# Fitting a nanobody to ribosomal protein bS20

A proline sits near the start of a helix on this target, its ring offering a small, rigid, nonpolar surface in a protein crowded with charged side chains. The target is small ribosomal subunit protein bS20 from Thermodesulfobacteriota, and the binder is a nanobody, numbered here sequentially along its chain and not by an antibody scheme.

Target sequence: MAYHKSALKRARQSKERRMRNMSSKSMAKTAVKAVVAAVEENKAPEAGEALKKAVSVLQKIAGKKVIHRKKASRKISRLTRRVNKLDSAKAAPAA

Starting nanobody: QVQLQESGGGLVQAGGSLRLSCAASGNDLEYSSTGWYRQAPGKEREFVAAIRYLEPPDYADSVKGRFTISRDNAKNTVYLQMNSLKPEDTAVYYCASAGGAYWGQGTQVTVSS

Structure prediction before any mutation:
Amino acid sequence: MAYHKSALKRARQSKERRMRNMSSKSMAKTAVKAVVAAVEENKAPEAGEALKKAVSVLQKIAGKKVIHRKKASRKISRLTRRVNKLDSAKAAPAA
Amino acid sequence: QVQLQESGGGLVQAGGSLRLSCAASGNDLEYSSTGWYRQAPGKEREFVAAIRYLEPPDYADSVKGRFTISRDNAKNTVYLQMNSLKPEDTAVYYCASAGGAYWGQGTQVTVSS
């Protein structure tokens, strides 16, 4: 009796963790795609706002240990570099 | 609507210092790039310095070691500290953010010998 109830509790908790992890990863994918889309459309203001949201989501799910902190940091760094390149800072703008 | 307001320009003697400010509204400067550009009479507008998210600041060679760009995220303001000013630094200084999508009106810096 006690073993059976404990095993059911563990199975339920494992399923709940898996569902939360899948939802968190889906939110992260959506936020990352928003950054990439704005970068590909060369929309610097929108890319900055999307980056702000993506950083928030990635840091949050890393804090929940859904992904490793090093993985979150690497994704943030890659997105940041892409957004920063939109500025084409090498040449002074004409106007 | 995004607006950038520059301040801190003026007249200063060579060797002196000034601090320029670029305050933004409608835009979060932390997660985008902000740069300073300058245009001297009869010359093309040129890059001075830029600050970006999570990357080291970038400077034109002519100002390295003399100018420092910084950002105060709480005030949504970018600064350009200009030390050891030279007459050739005389120009109108412009703040630009979000990849050049937004520009200030400029602030005059005049360095007399």

Every structure and every effect on binding here is a computational prediction, not a measurement.

At the start, the binder's CDR3 loop gathers around that proline, the target's Pro45. CDR1 meets the target's Lys52, Val55 and Asp87, while CDR2 reaches Val55, Thr80 and Asn84. Each mutant is compared with the parent sequence, meaning the best design so far.

## p.Tyr102Phe

Predicted affinity following p.Tyr102Phe turns out about the same. Either ring at this CDR3 position rests against the target's Pro45, so the tyrosine hydroxyl seems to add little. The parent sequence keeps Tyr102.

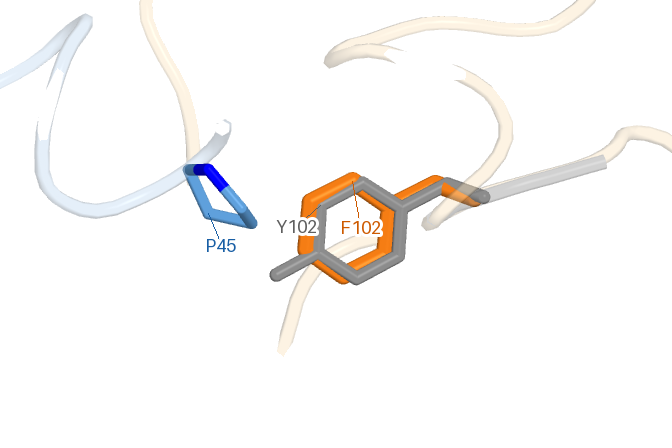
The p.Tyr102Phe change beside target Pro45, with the old side chain gray, the new one orange and target residues blue. Here and below, any dashes link polar atoms that lie close in one sampled model; the description keeps to bonds found in a majority of the models.

## p.Ser32His

With p.Ser32His, the binder is predicted to hold the target more tightly. Ser32 in CDR1 has no steady contact, whereas histidine reaches the target's Pro45, Gly48 and Glu49 and hydrogen-bonds to the glutamate. Glycine leaves room on a helix surface, which a flat ring with polar nitrogens plausibly fills well. His32 joins the parent sequence.

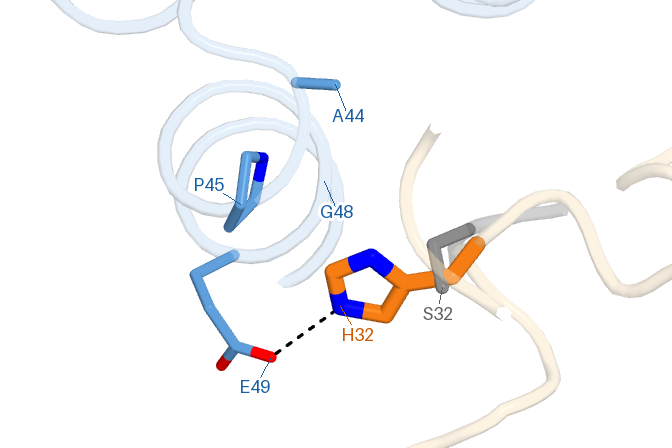
The p.Ser32His change with target Ala44, Pro45, Gly48 and Glu49.

## p.Ala101Tyr

Think of p.Ala101Tyr as neutral for predicted binding. Alanine in CDR3 already touches the target's Pro45, and the much larger tyrosine finds no further partner. Elsewhere, the binder's framework Phe47 loses contact with target Lys90. Ala101 stays.

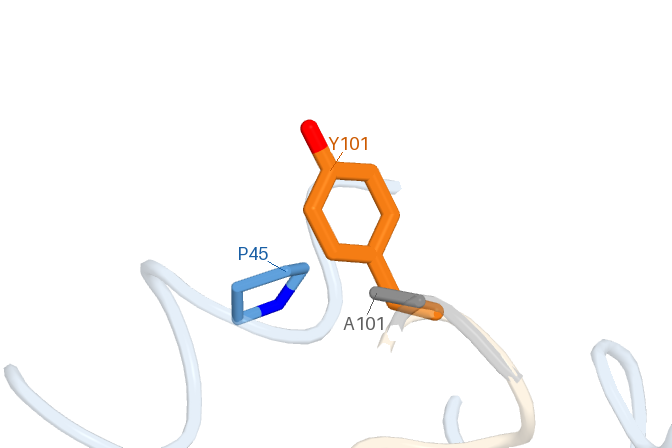
The p.Ala101Tyr change next to target Pro45.

## p.Arg52Leu

If p.Arg52Leu is made, the binder is expected to bind worse. Arg52 in CDR2 lies against the target's Asn84, which leucine only grazes. Other contacts go too: binder Asp28 no longer nestles against target Lys52, Tyr31 leaves Val55, and Glu55 loses its close fit with Asn84. A nonpolar side chain may be a poor match for this polar patch, and the change is dropped.

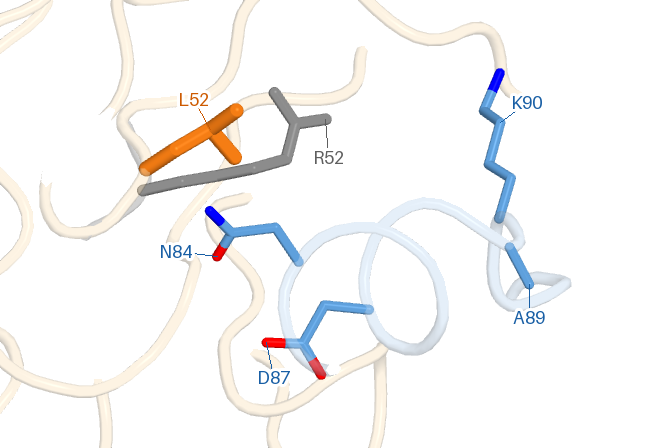
The p.Arg52Leu change with target Asn84, Asp87, Ala89 and Lys90.

## p.Tyr53Val

The prediction flags p.Tyr53Val as probably looser than the parent sequence. Tyr53 in CDR2 spans the target's Val55 and Thr80, and its backbone hydrogen-bonds to Asn84. Valine keeps Thr80 and the backbone bond but loses Val55, apparently lacking the ring's reach. A new contact between binder Tyr31 and target Leu51 does not compensate, so Tyr53 remains.

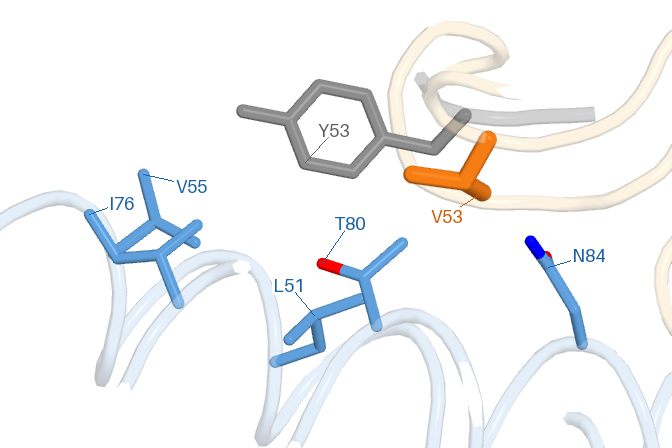
The p.Tyr53Val change among target Leu51, Val55, Ile76, Thr80 and Asn84.

## p.Tyr31Asp

Once p.Tyr31Asp is in the sequence, computed affinity is far lower. Tyr31 in CDR1 lies across the target's Lys52 and Val55, and with aspartate the complex has no reliable placement. A negative charge might seem a good match for lysine, but the ring probably matters as cover for the valine and the lysine's hydrocarbon stem. The change is discarded.

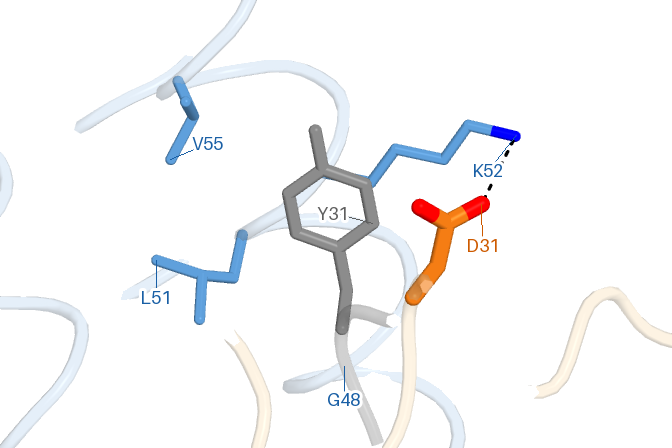
The p.Tyr31Asp change with target Gly48, Leu51, Lys52 and Val55.

## p.Ala98Ser

Modelled affinity following p.Ala98Ser turns out higher. Both residues at this CDR3 position touch the target's Pro45, and the added hydroxyl shows no new bond to the target, so the contacts leave the gain unexplained. Ser98 is carried forward alongside His32.

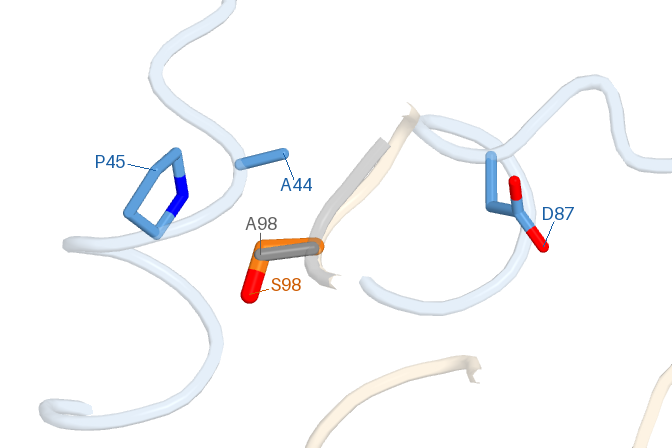
The p.Ala98Ser change near target Ala44, Pro45 and Asp87.

## p.Tyr31Gln

As for p.Tyr31Gln, the binder is predicted to hold the target far more loosely. The tyrosine's fit against target Lys52 and Val55 gives way to an uncertain binding arrangement. Glutamine is neutral and longer than aspartate, which suggests that the shared problem is the missing aromatic surface more than charge. Tyr31 stays.

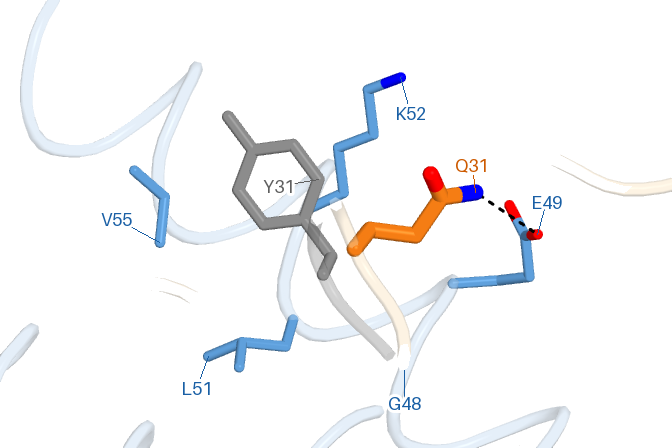
The p.Tyr31Gln change with target Gly48, Glu49, Leu51, Lys52 and Val55.

## p.Ala101Tyr with Ser98 present

Think of p.Ala101Tyr on this newer parent sequence as neutral again for computed binding. Tyrosine simply takes over alanine's contact with the target's Pro45, with no apparent return on its bulk. It is not kept.

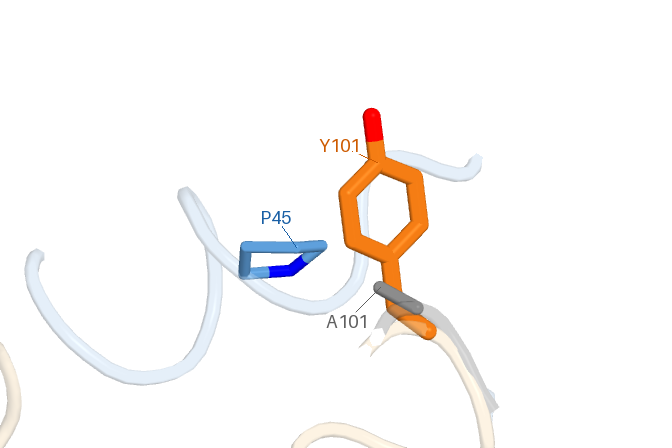
The p.Ala101Tyr change beside target Pro45.

## p.Tyr31Asp with Ser98 present

If p.Tyr31Asp is made in this background, the binder is again expected to bind far worse. Without the ring against target Lys52 and Val55, no dependable docking emerges, and Ser98 offers no rescue. The parent sequence stands.

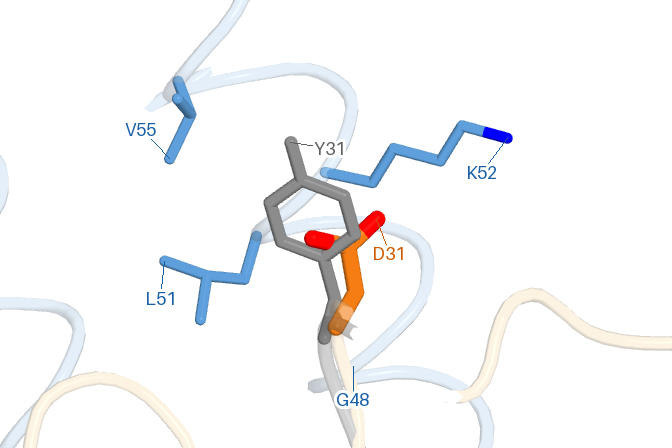
The p.Tyr31Asp mutant laid onto the earlier design's pose, with target Gly48, Leu51, Lys52 and Val55.

## p.Arg52Ser

In the prediction, p.Arg52Ser is probably indistinguishable from the parent sequence. Where arginine leans on the target's Asn84, serine hydrogen-bonds to it. Together with the leucine mutant, this suggests that polarity matters more here than length or positive charge. With nothing gained, Arg52 remains.

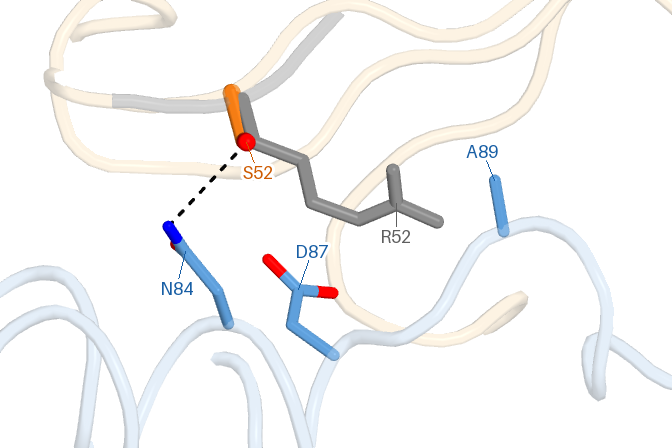
The p.Arg52Ser change with target Asn84, Asp87 and Ala89.

## p.Tyr102Ile

Once p.Tyr102Ile is in place, predicted affinity is higher. Isoleucine keeps the contact with target Pro45 while the surroundings shift. Binder Asp28 gains a backbone hydrogen bond with target Glu49, and Ser98 reaches Ala44. In the framework, Tyr37 loses its hydrogen bond to the backbone of target Ala89, and Phe47 leaves Ala89 and Lys90.

Since phenylalanine made little difference, a compact, branched side chain may let the loops settle better than either ring does. Ile102 enters the parent sequence.

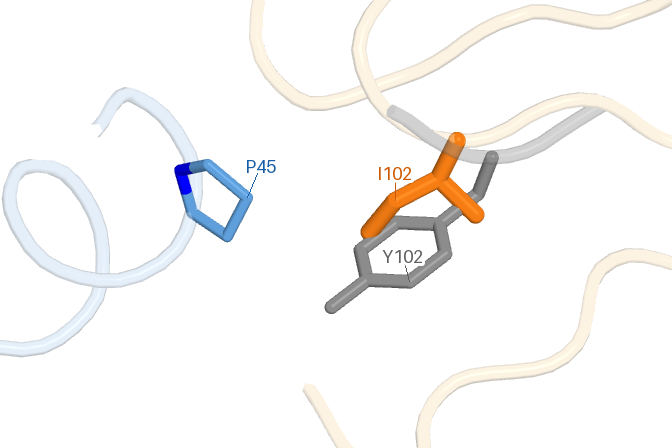
The p.Tyr102Ile change against target Pro45.

## p.Ser33Tyr

Computed affinity following p.Ser33Tyr turns out lower. Ser33 in CDR1 touches the target's Asp87. Tyrosine keeps that contact, adds a backbone hydrogen bond with it and extends to Ser88 and Ala91, but binder Arg52 loses its salt bridge to Asp87. A wider footprint need not be a better one, although the contacts do not establish the cause. The change is dropped.

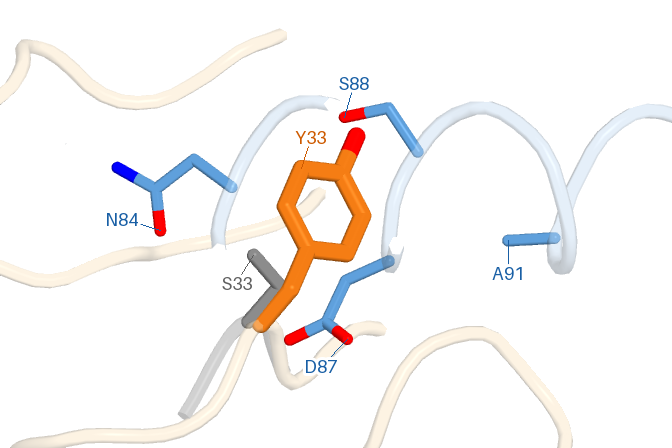
The p.Ser33Tyr change with target Asn84, Asp87, Ser88 and Ala91.

## p.Tyr53Glu

With p.Tyr53Glu, the binder is predicted to bind far more loosely. In this parent sequence, Tyr53 rests on the target's Thr80 and bonds to Asn84 through its backbone, while the glutamate mutant has no trustworthy pose. Valine at least keeps a nonpolar surface here, and a charged group probably suits the spot even less. Tyr53 is retained.

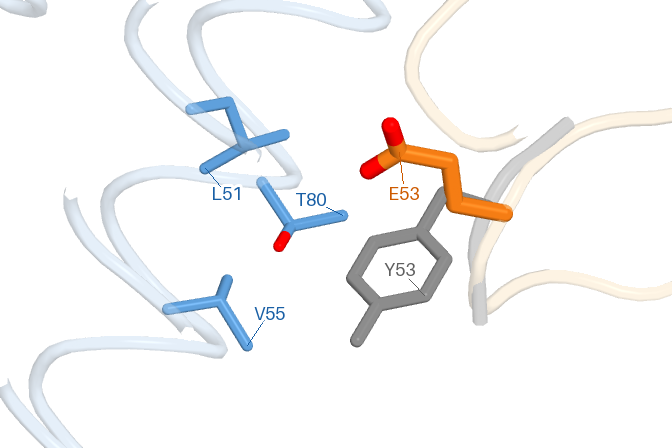
The p.Tyr53Glu mutant laid onto the earlier design's pose, with target Leu51, Val55 and Thr80.

## p.Asn27His

Think of p.Asn27His as a large downgrade to predicted binding. Old and new residues at this CDR1 position only brush the target's Glu49. Farther away, binder Ser33 gains a backbone hydrogen bond with target Asp87, and Arg52 loses its salt bridge to that residue. These shifts hardly explain so large a drop, and Asn27 may instead help shape the loop. It stays.

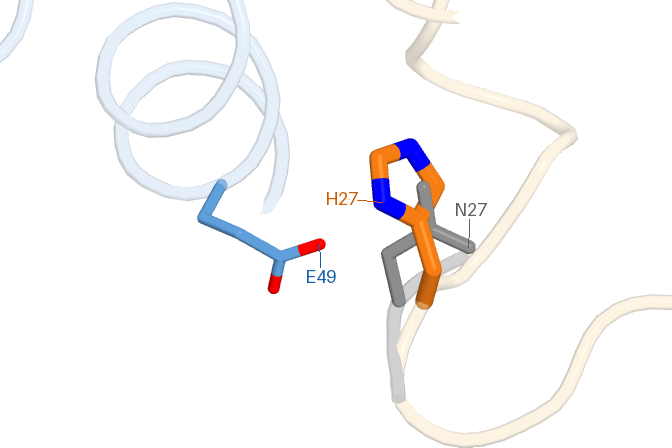
The p.Asn27His change near target Glu49.

## p.Ser33Arg

If p.Ser33Arg is made, the binder is expected to bind better. Arginine gives up serine's contact with target Asp87 and only skims Asn84. Elsewhere, binder Tyr31 gains target Leu51 and Tyr53 regains Val55, while Glu55 loses its close fit with Asn84 and Arg52 loses its salt bridge to Asp87.

The benefit may be indirect, through better seating of the two tyrosines. The same salt bridge disappears with p.Ser33Tyr, so its loss alone cannot decide the outcome. Arg33 is carried forward.

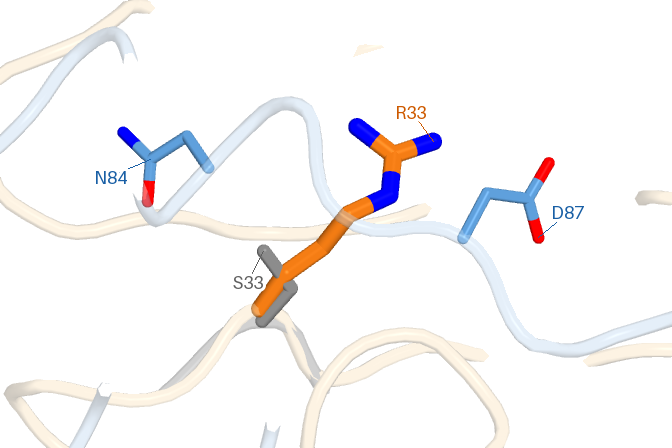
The p.Ser33Arg change with target Asn84 and Asp87.

## p.Ala101Tyr with Ile102 and Arg33 present

This time the prediction flags p.Ala101Tyr as probably looser than the parent sequence. Both side chains still touch target Pro45, so the contacts give no clear reason. A change tolerated earlier may fit less well once its surroundings have shifted. Ala101 stays.

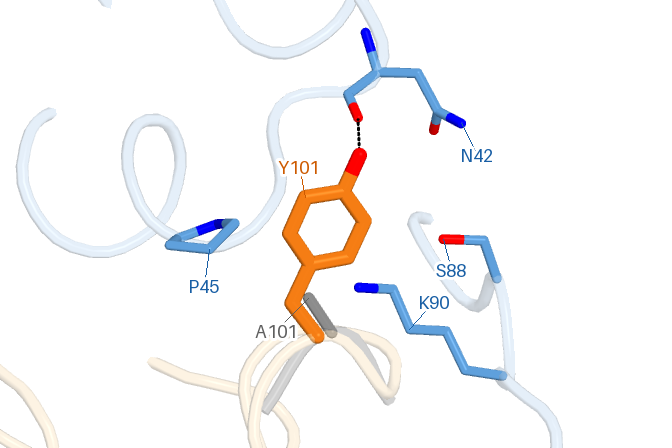
The p.Ala101Tyr change with target Asn42, Pro45, Ser88 and Lys90.

## The resulting design

The best design combines p.Ser32His, p.Ser33Arg, p.Ala98Ser and p.Tyr102Ile. It is predicted to bind far better than the starting nanobody, with a confidently modelled interface.

Final sequence: QVQLQESGGGLVQAGGSLRLSCAASGNDLEYHRTGWYRQAPGKEREFVAAIRYLEPPDYADSVKGRFTISRDNAKNTVYLQMNSLKPEDTAVYYCASSGGAIWGQGTQVTVSS

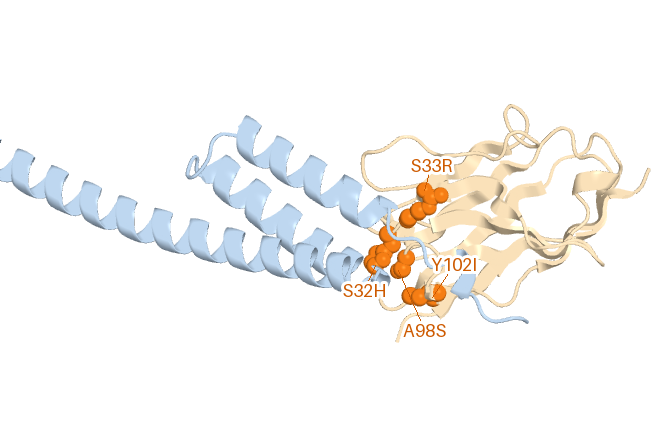
The whole final complex, with the target pale blue, the binder pale orange and side chains that differ from the start as orange spheres.

## What bS20 wants from a binder

The predictions favor aromatic cover for the target's helical face: binder Tyr31 over Leu51, Lys52 and Val55, and binder Tyr53 across Val55 and Thr80. Beside them, binder His32 lies over target Gly48 and hydrogen-bonds to Glu49, while binder Asp28 forms a salt bridge with Lys52.

Around the target's Pro45, they favor small or branched side chains, namely the binder's Ser98, Ala101 and Ile102. Near target Asn84, binder position 52 does best with a polar residue, either arginine or serine. Arginine is preferred at binder position 33 despite making little direct contact.

The modelled losses argue most strongly against aspartate or glutamine at binder position 31, glutamate at 53 and histidine in place of Asn27. They also advise against valine at 53, leucine at 52, and tyrosine at 33 or, in the final background, at 101.